An aspartate stood in a surface loop of the ribonuclease P protein component from Alphaproteobacteria, offering both its acidic side chain and its backbone to a partner. This protein, or possibly one domain of it, was the target for an antibody Fv. All structures and binding outcomes here were computed, and none was measured.

The target sequence was: MTHLERLRIRPDFLAAAKGEKKPMPGLVLQARVNSDHNHIRYGLTTSKKVGNAVARNRVRRRLRVAAEQILPHSGRRGFDYVLIGRQATLARTFRDLLKDLESAIKRIHVTPQGTQNAPQGNVSSNSDLNKRS

The starting antibody was: VH: DVQLQESGPSLVKPSQTLSLTCSVTGDSITRSSWSWIRKFPGNRLEYMGYVYYTGSLYYNPSLKSRISITRDTSKNQYYLDLNSVTTEDTATYYCANRGLGYWGQGTLVTVSA VL: DIVLTQSPATLSVTPGNSVSLSCRASQSVEQLLHWYQQKSHESPRLLIKAATIRASGIPSRFSGSGSGTDFTLSINSVETEDFGMYFCQQNYKDISTFGGGTKLEIK

In silico complex, binder last:
Amino acid sequence: MTHLERLRIRPDFLAAAKGEKKPMPGLVLQARVNSDHNHIRYGLTTSKKVGNAVARNRVRRRLRVAAEQILPHSGRRGFDYVLIGRQATLARTFRDLLKDLESAIKRIHVTPQGTQNAPQGNVSSNSDLNKRS
Amino acid sequence: DVQLQESGPSLVKPSQTLSLTCSVTGDSITRSSWSWIRKFPGNRLEYMGYVYYTGSLYYNPSLKSRISITRDTSKNQYYLDLNSVTTEDTATYYCANRGLGYWGQGTLVTVSA
Amino acid sequence: DIVLTQSPATLSVTPGNSVSLSCRASQSVEQLLHWYQQKSHESPRLLIKAATIRASGIPSRFSGSGSGTDFTLSINSVETEDFGMYFCQQNYKDISTFGGGTKLEIK
């Protein structure tokens, strides 16, 4: 059975921020492998651009419900995820927010882990070699 | 920057309790999960158990009746007690985080009459 | 218990050549399989986490592959400091198990 746990400490959020990320219309997803556990953990943050404390708390609540519905089925064990709320998160329908999260999870796990497995030859975003060609 | 150091006796008599200390520097022990591992003569590694950062304990079933892992957060230390040892418990004992990215140096404990 | 079987038990190689070390699990461990190096008189050193991800500071000549039950550690162009023992470890269960090890030695 997949265990779902909340991130608690700032170093874990900082480590996730250095991992892979996938922006979506209703949220940004970050992910990284964490060998200290064998289950799924997640954290929630909001941009200050979201608004006042009421707006930020509403965004966190919407993201928490989405994470708890999607991550047990679509997340990978041994990973930490961070869901970042944006201004657009407030206006996104909840159904579309769920679709965004599921799509973000799929996309983040087909992308090579850049900083952890220094992927050479990733042709999708090597901008230093592709200028003015 | 996390460092771990085992300490304790190098010789224990059969039927006694083996007691080891792991001293952790560079992080608080309440922020991570911590393990004990041993290596027998012949290079066989055995995972003995861990304390999760919440304080929950997980023991290898082969040791469950004999093993105890505890921690003292004020000293930033965690401990291994292994009861009723035999010569088959002779091994190098390591403390490590649960992700096994940080290891102590290891301490050889010989169980001998 | 999840049994991890490593092969070969001993692998002799001339520096500069490449090698592959095998770890087979008795049941699926998904991607929760990790690789360690242990040199004489040293503690184990984490090389690869989650089957494919190099740990911090590990040279790019080390790579891992596989999922489920079959896993491979590859060392491209072996260097003299690479000789020693290599272990796989699963943490799919709360209590981990290790493989029996592969000794990498100079030919």

The prefixes H: and L: mark the antibody's heavy and light chains, and unprefixed residues belong to the target. Numbering runs sequentially along each chain. Each step was compared with the parent, the best design up to then.

The aspartate was Asp36. At the start, H:Ser33, H:Arg98 and H:Gly99 hydrogen-bonded to it through their backbones, while L:Asn91 and L:Tyr92 did likewise with nearby Asn38. Around this centre, the heavy chain reached Glu5, Ile9 and His39, and the light chain met Val33, Arg76 and Arg77.

Step 1 put isoleucine in place of H:Ser33, asparagine in place of L:Leu32 and arginine in place of L:Lys93. The predicted consequence was greatly weakened binding. The serine had bonded to Asp36, the leucine had rested against Arg77, and the lysine had only grazed Asn38. The variant could not be placed reliably, leaving the responsible mutation unknown.

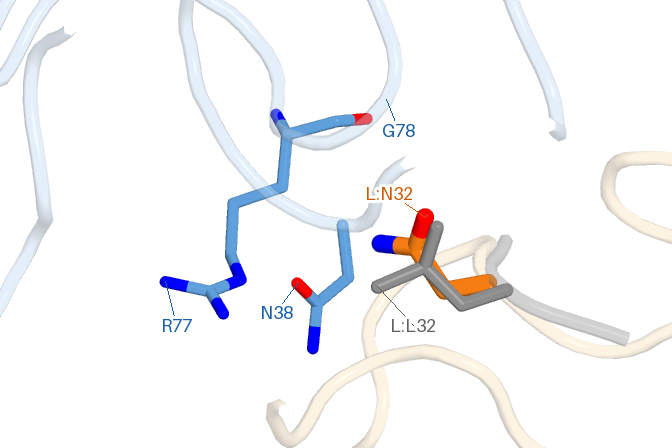
Asparagine in place of L:Leu32 is shown near Asn38, Arg77 and Gly78, with the old side chain gray, the new one orange and target residues blue. Only one of the repeated predictions is pictured each time, with dashes for its possible hydrogen bonds; a bond that most other predictions lack is treated as absent in the text.

Step 2 tried phenylalanine in place of L:Asp94. Against the target, this variant was predicted to perform far worse than the parent, and it had no dependable pose. The aspartate in CDR-L3 had hardly reached Asn38, so its contacts did not explain the loss. A large nonpolar ring may have disturbed the loop.

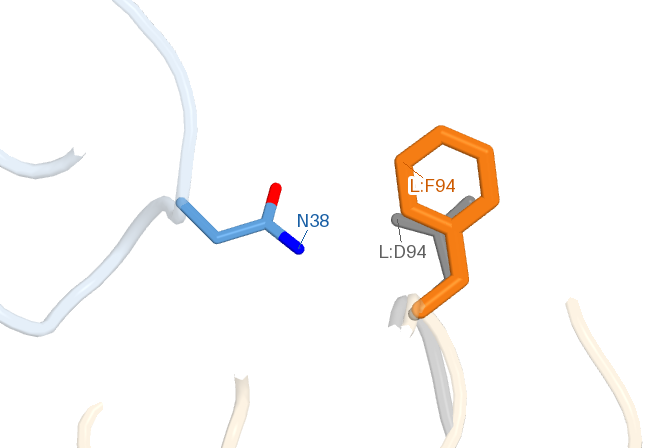
Phenylalanine in place of L:Asp94 is overlaid on the parent's pose beside Asn38.

Step 3 combined threonine in place of L:Leu32, threonine in place of L:Asn91 and serine in place of L:Tyr92. In this binder, the mutations sharply reduced predicted binding. The old residues had supplied backbone bonds to Asn38 and Arg77, and packing against Arg77. No credible complex emerged, perhaps because the small polar replacements left that arginine little to lie against.

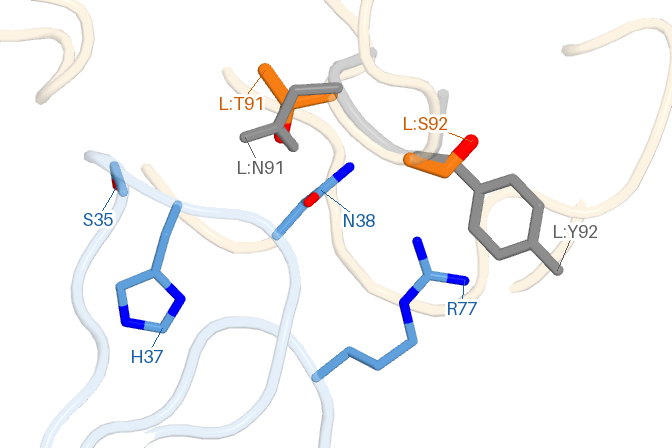
Threonine in place of L:Asn91 and serine in place of L:Tyr92 are overlaid on the parent's pose near Ser35, His37, Asn38 and Arg77.

Step 4 introduced phenylalanine in place of H:Tyr53, tyrosine in place of H:Arg98 and leucine in place of L:Thr52. The outcome was a predicted loss of binding. Lacking a hydroxyl, H:Phe53 touched Glu5 without hydrogen-bonding to it. H:Tyr98 packed against Asp36 and His37 but lost the arginine's bonds to Asp36 and Asn38. Position L:52 had no lasting contact either way. As the antibody shifted, H:Ser33 and H:Gly99 also released Asp36, suggesting that packing was a poor substitute for this polar network.

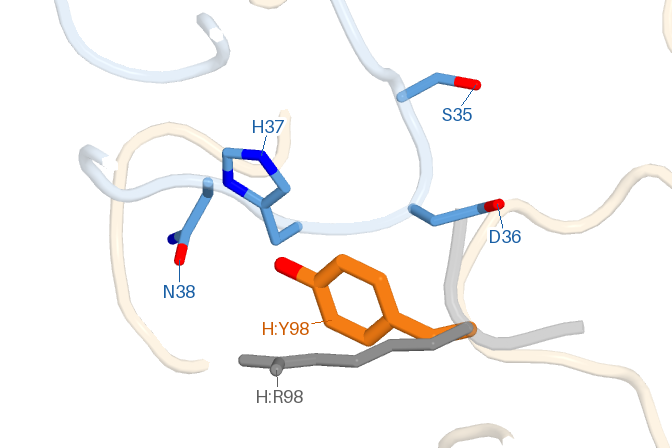
Tyrosine in place of H:Arg98 is shown with Ser35, Asp36, His37 and Asn38.

Step 5 used tyrosine in place of H:Ser33, glutamate in place of H:Tyr53 and tryptophan in place of H:Arg98. The consequence was much weaker predicted binding, with no reliable pose. Bulky rings replaced two partners of Asp36, and an acid replaced the partner of acidic Glu5. Crowding and charge repulsion were both plausible causes.

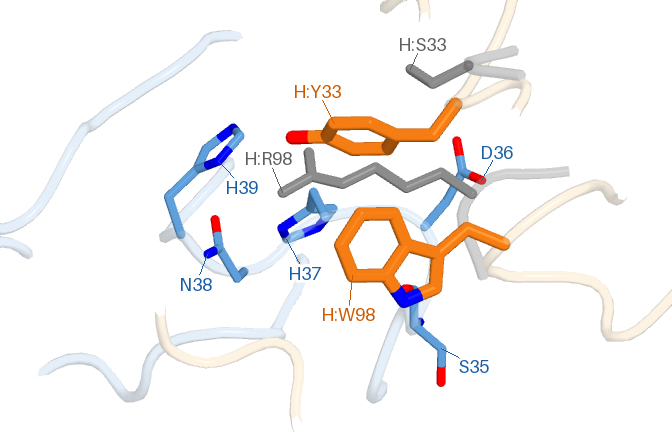
Tryptophan in place of H:Arg98 and tyrosine in place of H:Ser33 are overlaid on the parent's pose along Ser35 through His39.

Step 6 tested tyrosine in place of L:Gln31. This variant was predicted to perform better than the parent, and it became the new parent. The glutamine in CDR-L1 had hydrogen-bonded to Arg76, whereas the tyrosine packed against it. An aromatic face suits arginine's long chain and flat, charged tip, which probably explained the gain, even though the pose moved and H:Tyr52 lost its bond to His39.

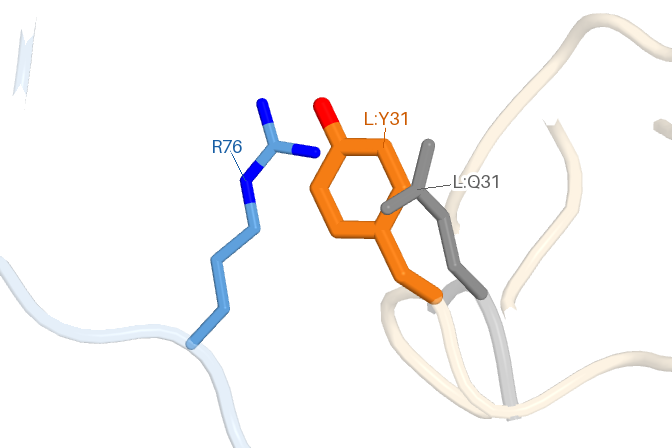
Tyrosine in place of L:Gln31 is shown beside Arg76.

Step 7 brought asparagine in place of H:Tyr52, threonine in place of H:Arg98 and leucine in place of L:Asn91. Together they greatly reduced expected binding and left the pose uncertain. In the parent, the tyrosine had lain against His37, the arginine had bonded to Asp36, and the asparagine to Ser35 and Asn38. Disturbing both chains' hold on the same loop may have been too much.

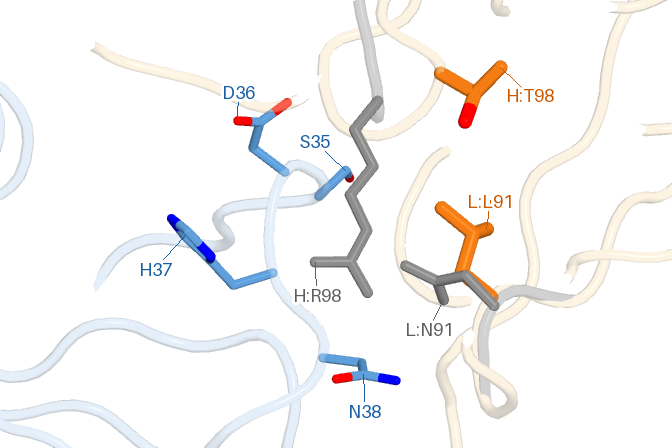
Leucine in place of L:Asn91 and threonine in place of H:Arg98 are overlaid on the parent's pose along Ser35 through Asn38.

Step 8 placed arginine in place of H:Ser32, tyrosine in place of H:Asn97 and phenylalanine in place of H:Arg98. The outcome was a large predicted loss. Where the serine had brushed Asp36, H:Arg32 formed salt bridges with Asp12 and Asp36, but it also approached the target's own positive Arg32. H:Tyr97 stayed as peripheral as the asparagine. H:Phe98 offered only packing where the arginine had made hydrogen bonds, and H:Gly99 lost its bond to Asp36. New salt bridges were evidently no guarantee of improvement.

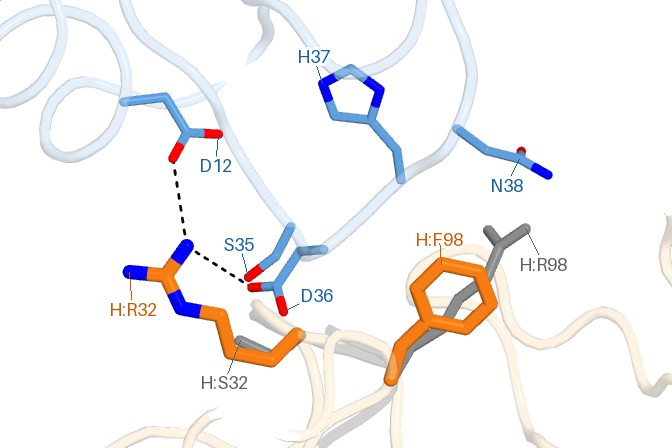
Phenylalanine in place of H:Arg98 and arginine in place of H:Ser32 are shown near Asp12 and Ser35 through Asn38, with the parent overlaid on the new pose.

Step 9 combined serine in place of H:Arg31, serine in place of H:Gly99 and arginine in place of L:Tyr31. Predicted binding weakened greatly. Position H:31 still only skimmed Ile9, while H:Ser99 kept the backbone bond to Asp36 and added packing there and on Ser35. L:Arg31, however, exchanged the ring's contact with Arg76 for a meeting of positive charges, a likely contributor to the loss.

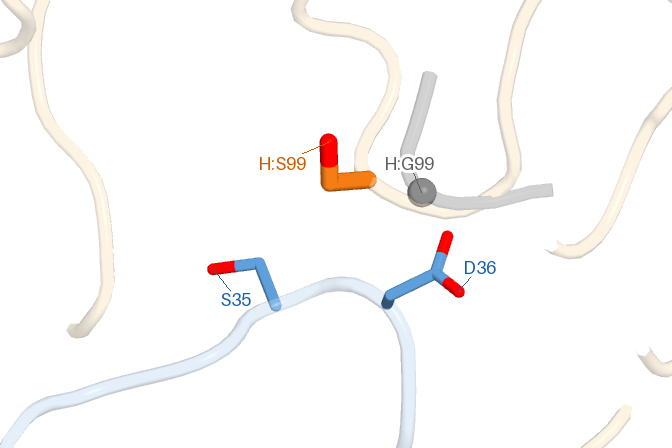
Serine in place of H:Gly99 is shown beside Ser35 and Asp36.

Step 10 tried alanine in place of H:Ser32, histidine in place of H:Gly99 and histidine in place of L:Tyr31. The variant performed far worse than the parent in the prediction. H:Ala32 remained marginal to Asp36, and L:His31 still lay against Arg76. H:His99 pressed on Ser35 and lost the glycine's bond to Asp36, hinting that this part of CDR-H3 had little spare room.

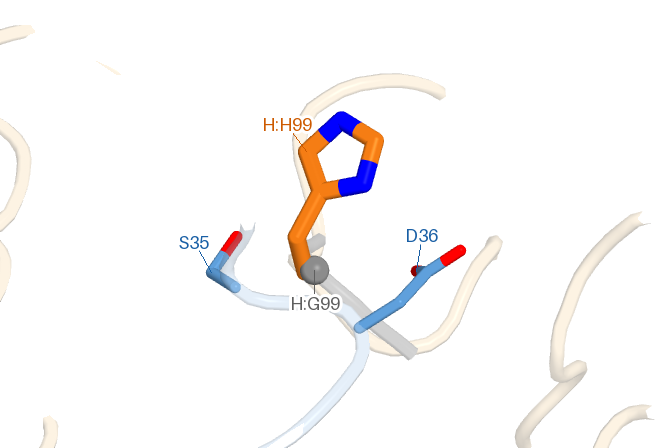
Histidine in place of H:Gly99 is shown near Ser35 and Asp36, with the parent overlaid on the new pose.

Step 11 introduced valine in place of H:Arg31, arginine in place of H:Asn97 and glutamate in place of L:Asp94. These mutations reduced predicted binding. The heavy-chain positions lost faint contacts with Ile9 and Asp36, and L:Glu94 stayed at the fringe of Asn38. The shifted pose even gained contacts from L:Glu30 and L:Tyr92 to Arg77, so the interface offered no clear explanation.

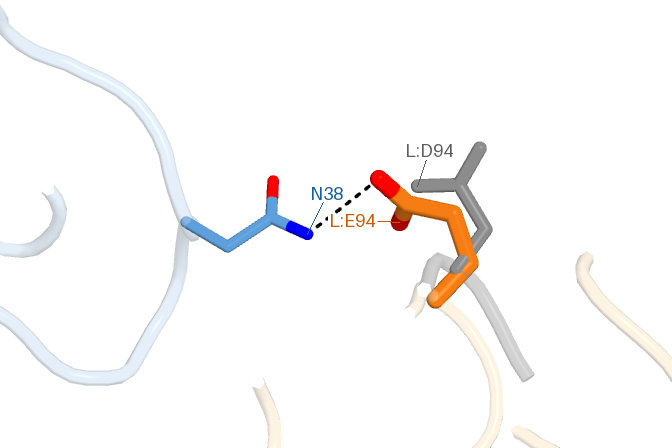
Glutamate in place of L:Asp94 is shown beside Asn38.

Step 12 used alanine in place of H:Leu100, tyrosine in place of L:Ile53 and histidine in place of L:Asp94. The outcome was a predicted gain in binding, and all three were carried forward. L:Tyr53 in CDR-L2 kept the isoleucine's packing on Val33 and Phe79 and extended to Gln116. Position H:100 still had no stable contact, and L:His94 only brushed Asn38. In the adjusted pose, H:Ser33 gained a bond to Asp36 and H:Tyr52 regained His39, while H:Gly99 let go of Asp36. A broader ring on a hydrophobic patch was a plausible benefit, though it was not tested alone.

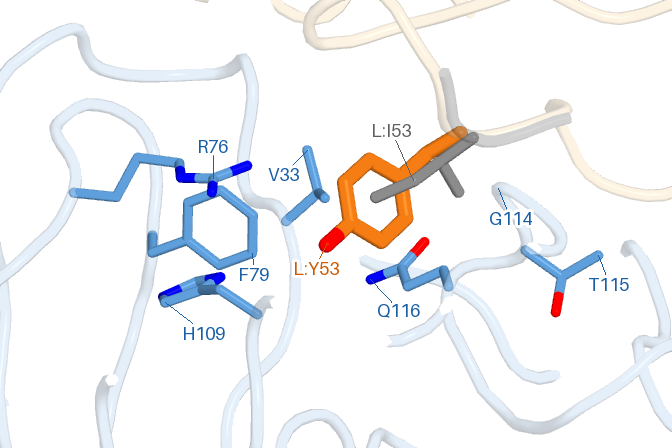
Tyrosine in place of L:Ile53 is shown among Val33, Phe79, His109 and Gln116, with the parent overlaid on the new pose.

Step 13 tested lysine in place of H:Ser56. The predicted consequence was preserved binding, and the parent was retained. Neither side chain at this CDR-H2 position engaged the target steadily, so the added charge apparently had no partner. The pose moved and L:Ala50 slipped off Val33 without evident cost.

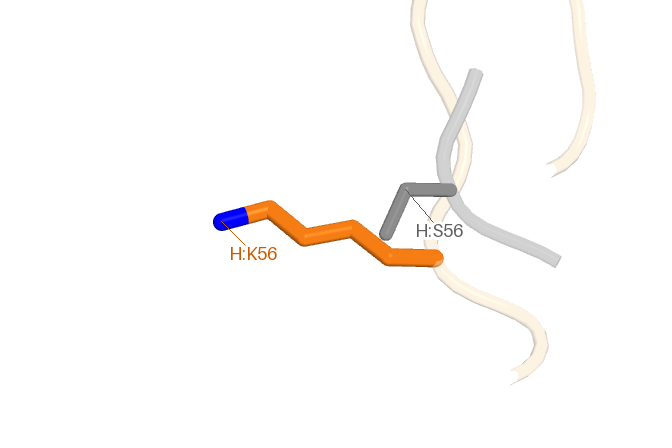
Lysine in place of H:Ser56 is shown with no target residue close enough to draw.

Step 14 brought serine in place of H:Arg31, leucine in place of L:Tyr53 and glycine in place of L:Lys93. This variant was expected to bind worse than the parent. Positions H:31 and L:93 stayed marginal. L:Leu53 kept Val33 and reached Ala118 but lost Phe79 and Gln116, consistent with a preference for the larger ring. The shift also broke the L:Glu30 salt bridge to Arg77 and the H:Tyr52 bond to His39.

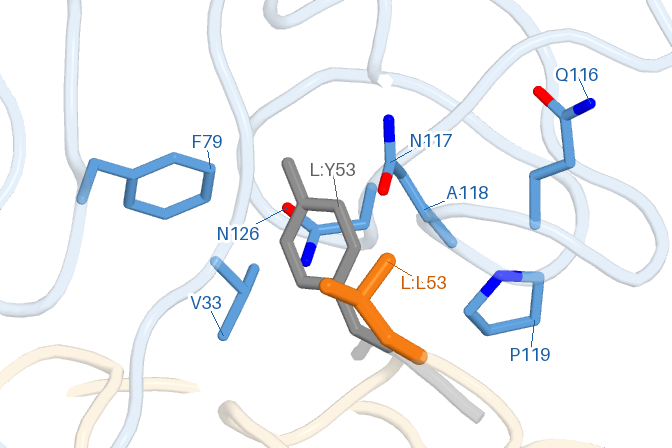
Leucine in place of L:Tyr53 is shown with Val33, Phe79, Gln116 and Ala118.

Step 15 combined lysine in place of H:Ser32, serine in place of H:Tyr52 and leucine in place of L:Tyr92. In this binder, the mutations boosted predicted binding, and all three entered the parent. H:Lys32 packed against Asp36, which the serine had scarcely reached. H:Ser52 gave up the tyrosine's contacts with Glu5 and His39. L:Leu92 lost a backbone bond to Arg77 but kept the packing there and the bond to Asn38. Meanwhile H:Ser33 settled against Asp36, moving a hydrogen bond from its side chain to its backbone, and H:Arg98 bonded to the backbone of Ser35. A closer fit around this loop may have outweighed the losses, though no single mutation could be credited.

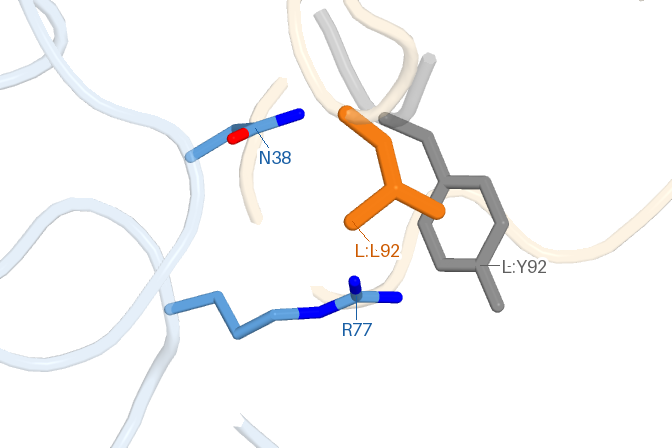
Leucine in place of L:Tyr92 is shown beside Asn38 and Arg77.

Step 16 tried proline in place of H:Ala100, asparagine in place of L:Glu30 and aspartate in place of L:Tyr53. The outcome was a large predicted loss, with no trustworthy pose. The glutamate had formed a salt bridge with Arg77, and the tyrosine had covered Val33, Phe79 and Pro112 while bonding to His109. A short acid was probably ill suited to that oily surface, and proline may have strained CDR-H3, although the alanine had no steady target contact.

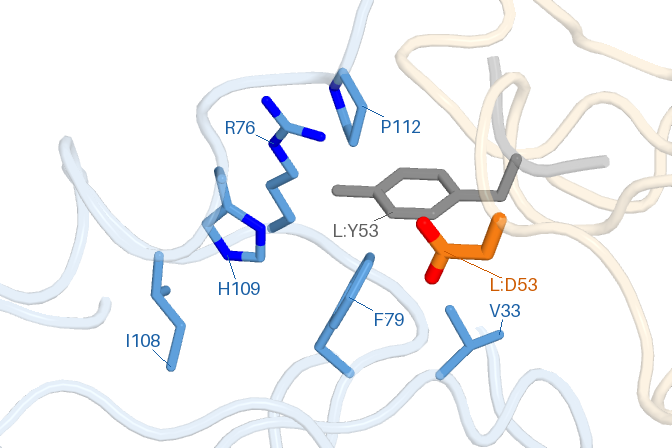
Aspartate in place of L:Tyr53 is shown among Val33, Phe79, His109 and Pro112.

Step 17 introduced phenylalanine in place of H:Tyr53, histidine in place of L:Tyr31 and phenylalanine in place of L:Leu32. The consequence was greatly weakened predicted binding. H:Phe53 lost the tyrosine's hydrogen bonds to Glu5 and Arg41 and most of its packing. L:His31 stayed against Arg76 and added a bond to the backbone of Arg77, while L:Phe32 kept Asn38 and Arg77 but lost Gly78. The heavy chain also loosened at Pro11, Ser35 and Asp36. As in step 4, the missing hydroxyl was one suspect among several.

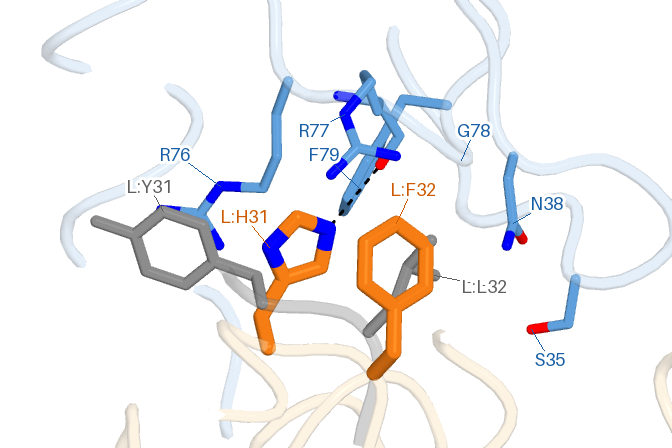
Phenylalanine in place of L:Leu32 and histidine in place of L:Tyr31 are shown near Asn38, Arg76, Arg77 and Gly78.

The best design overall came from step 15 and included the mutations from steps 6 and 12. It was predicted to bind far better than the starting antibody, with a confidently modelled interface.

Its sequence was: VH: DVQLQESGPSLVKPSQTLSLTCSVTGDSITRKSWSWIRKFPGNRLEYMGYVSYTGSLYYNPSLKSRISITRDTSKNQYYLDLNSVTTEDTATYYCANRGAGYWGQGTLVTVSA VL: DIVLTQSPATLSVTPGNSVSLSCRASQSVEYLLHWYQQKSHESPRLLIKAATYRASGIPSRFSGSGSGTDFTLSINSVETEDFGMYFCQQNLKHISTFGGGTKLEIK

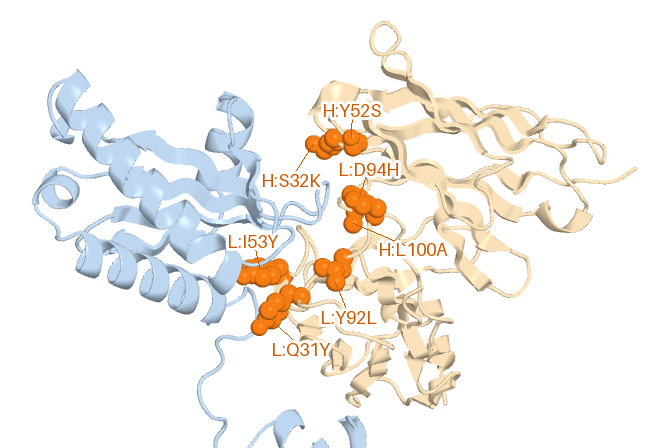
The final complex is shown with the target pale blue, the antibody pale orange and the side chains that differ from the start as orange spheres.

The predictions favored a close, polar grip on Ser35 and Asp36, with small residues at H:33 and H:99, arginine at H:98, and lysine alongside at H:32. Around the basic loop they favored tyrosine at L:31 against Arg76, and glutamate at L:30 and leucines at L:32 and L:92 against Arg77. Tyrosine also suited L:53, covering Val33 and Phe79, and H:53, where its hydroxyl served Glu5 and Arg41. H:Arg31 completed the edge, packing on Ile9 and Pro11 and pairing with Asp12.

Only the benefit of L:Tyr31 and the cost of L:Phe94 were isolated, so the other preferences remained inferences from combined mutations. On that evidence, the predictions argued against replacing H:Arg98, putting bulky residues at H:33 or H:99, facing Arg76 or Glu5 with a like charge, and setting an acid on the hydrophobic patch. They favored keeping the hydrogen bonds to the Asp36 loop and extending the packing around it.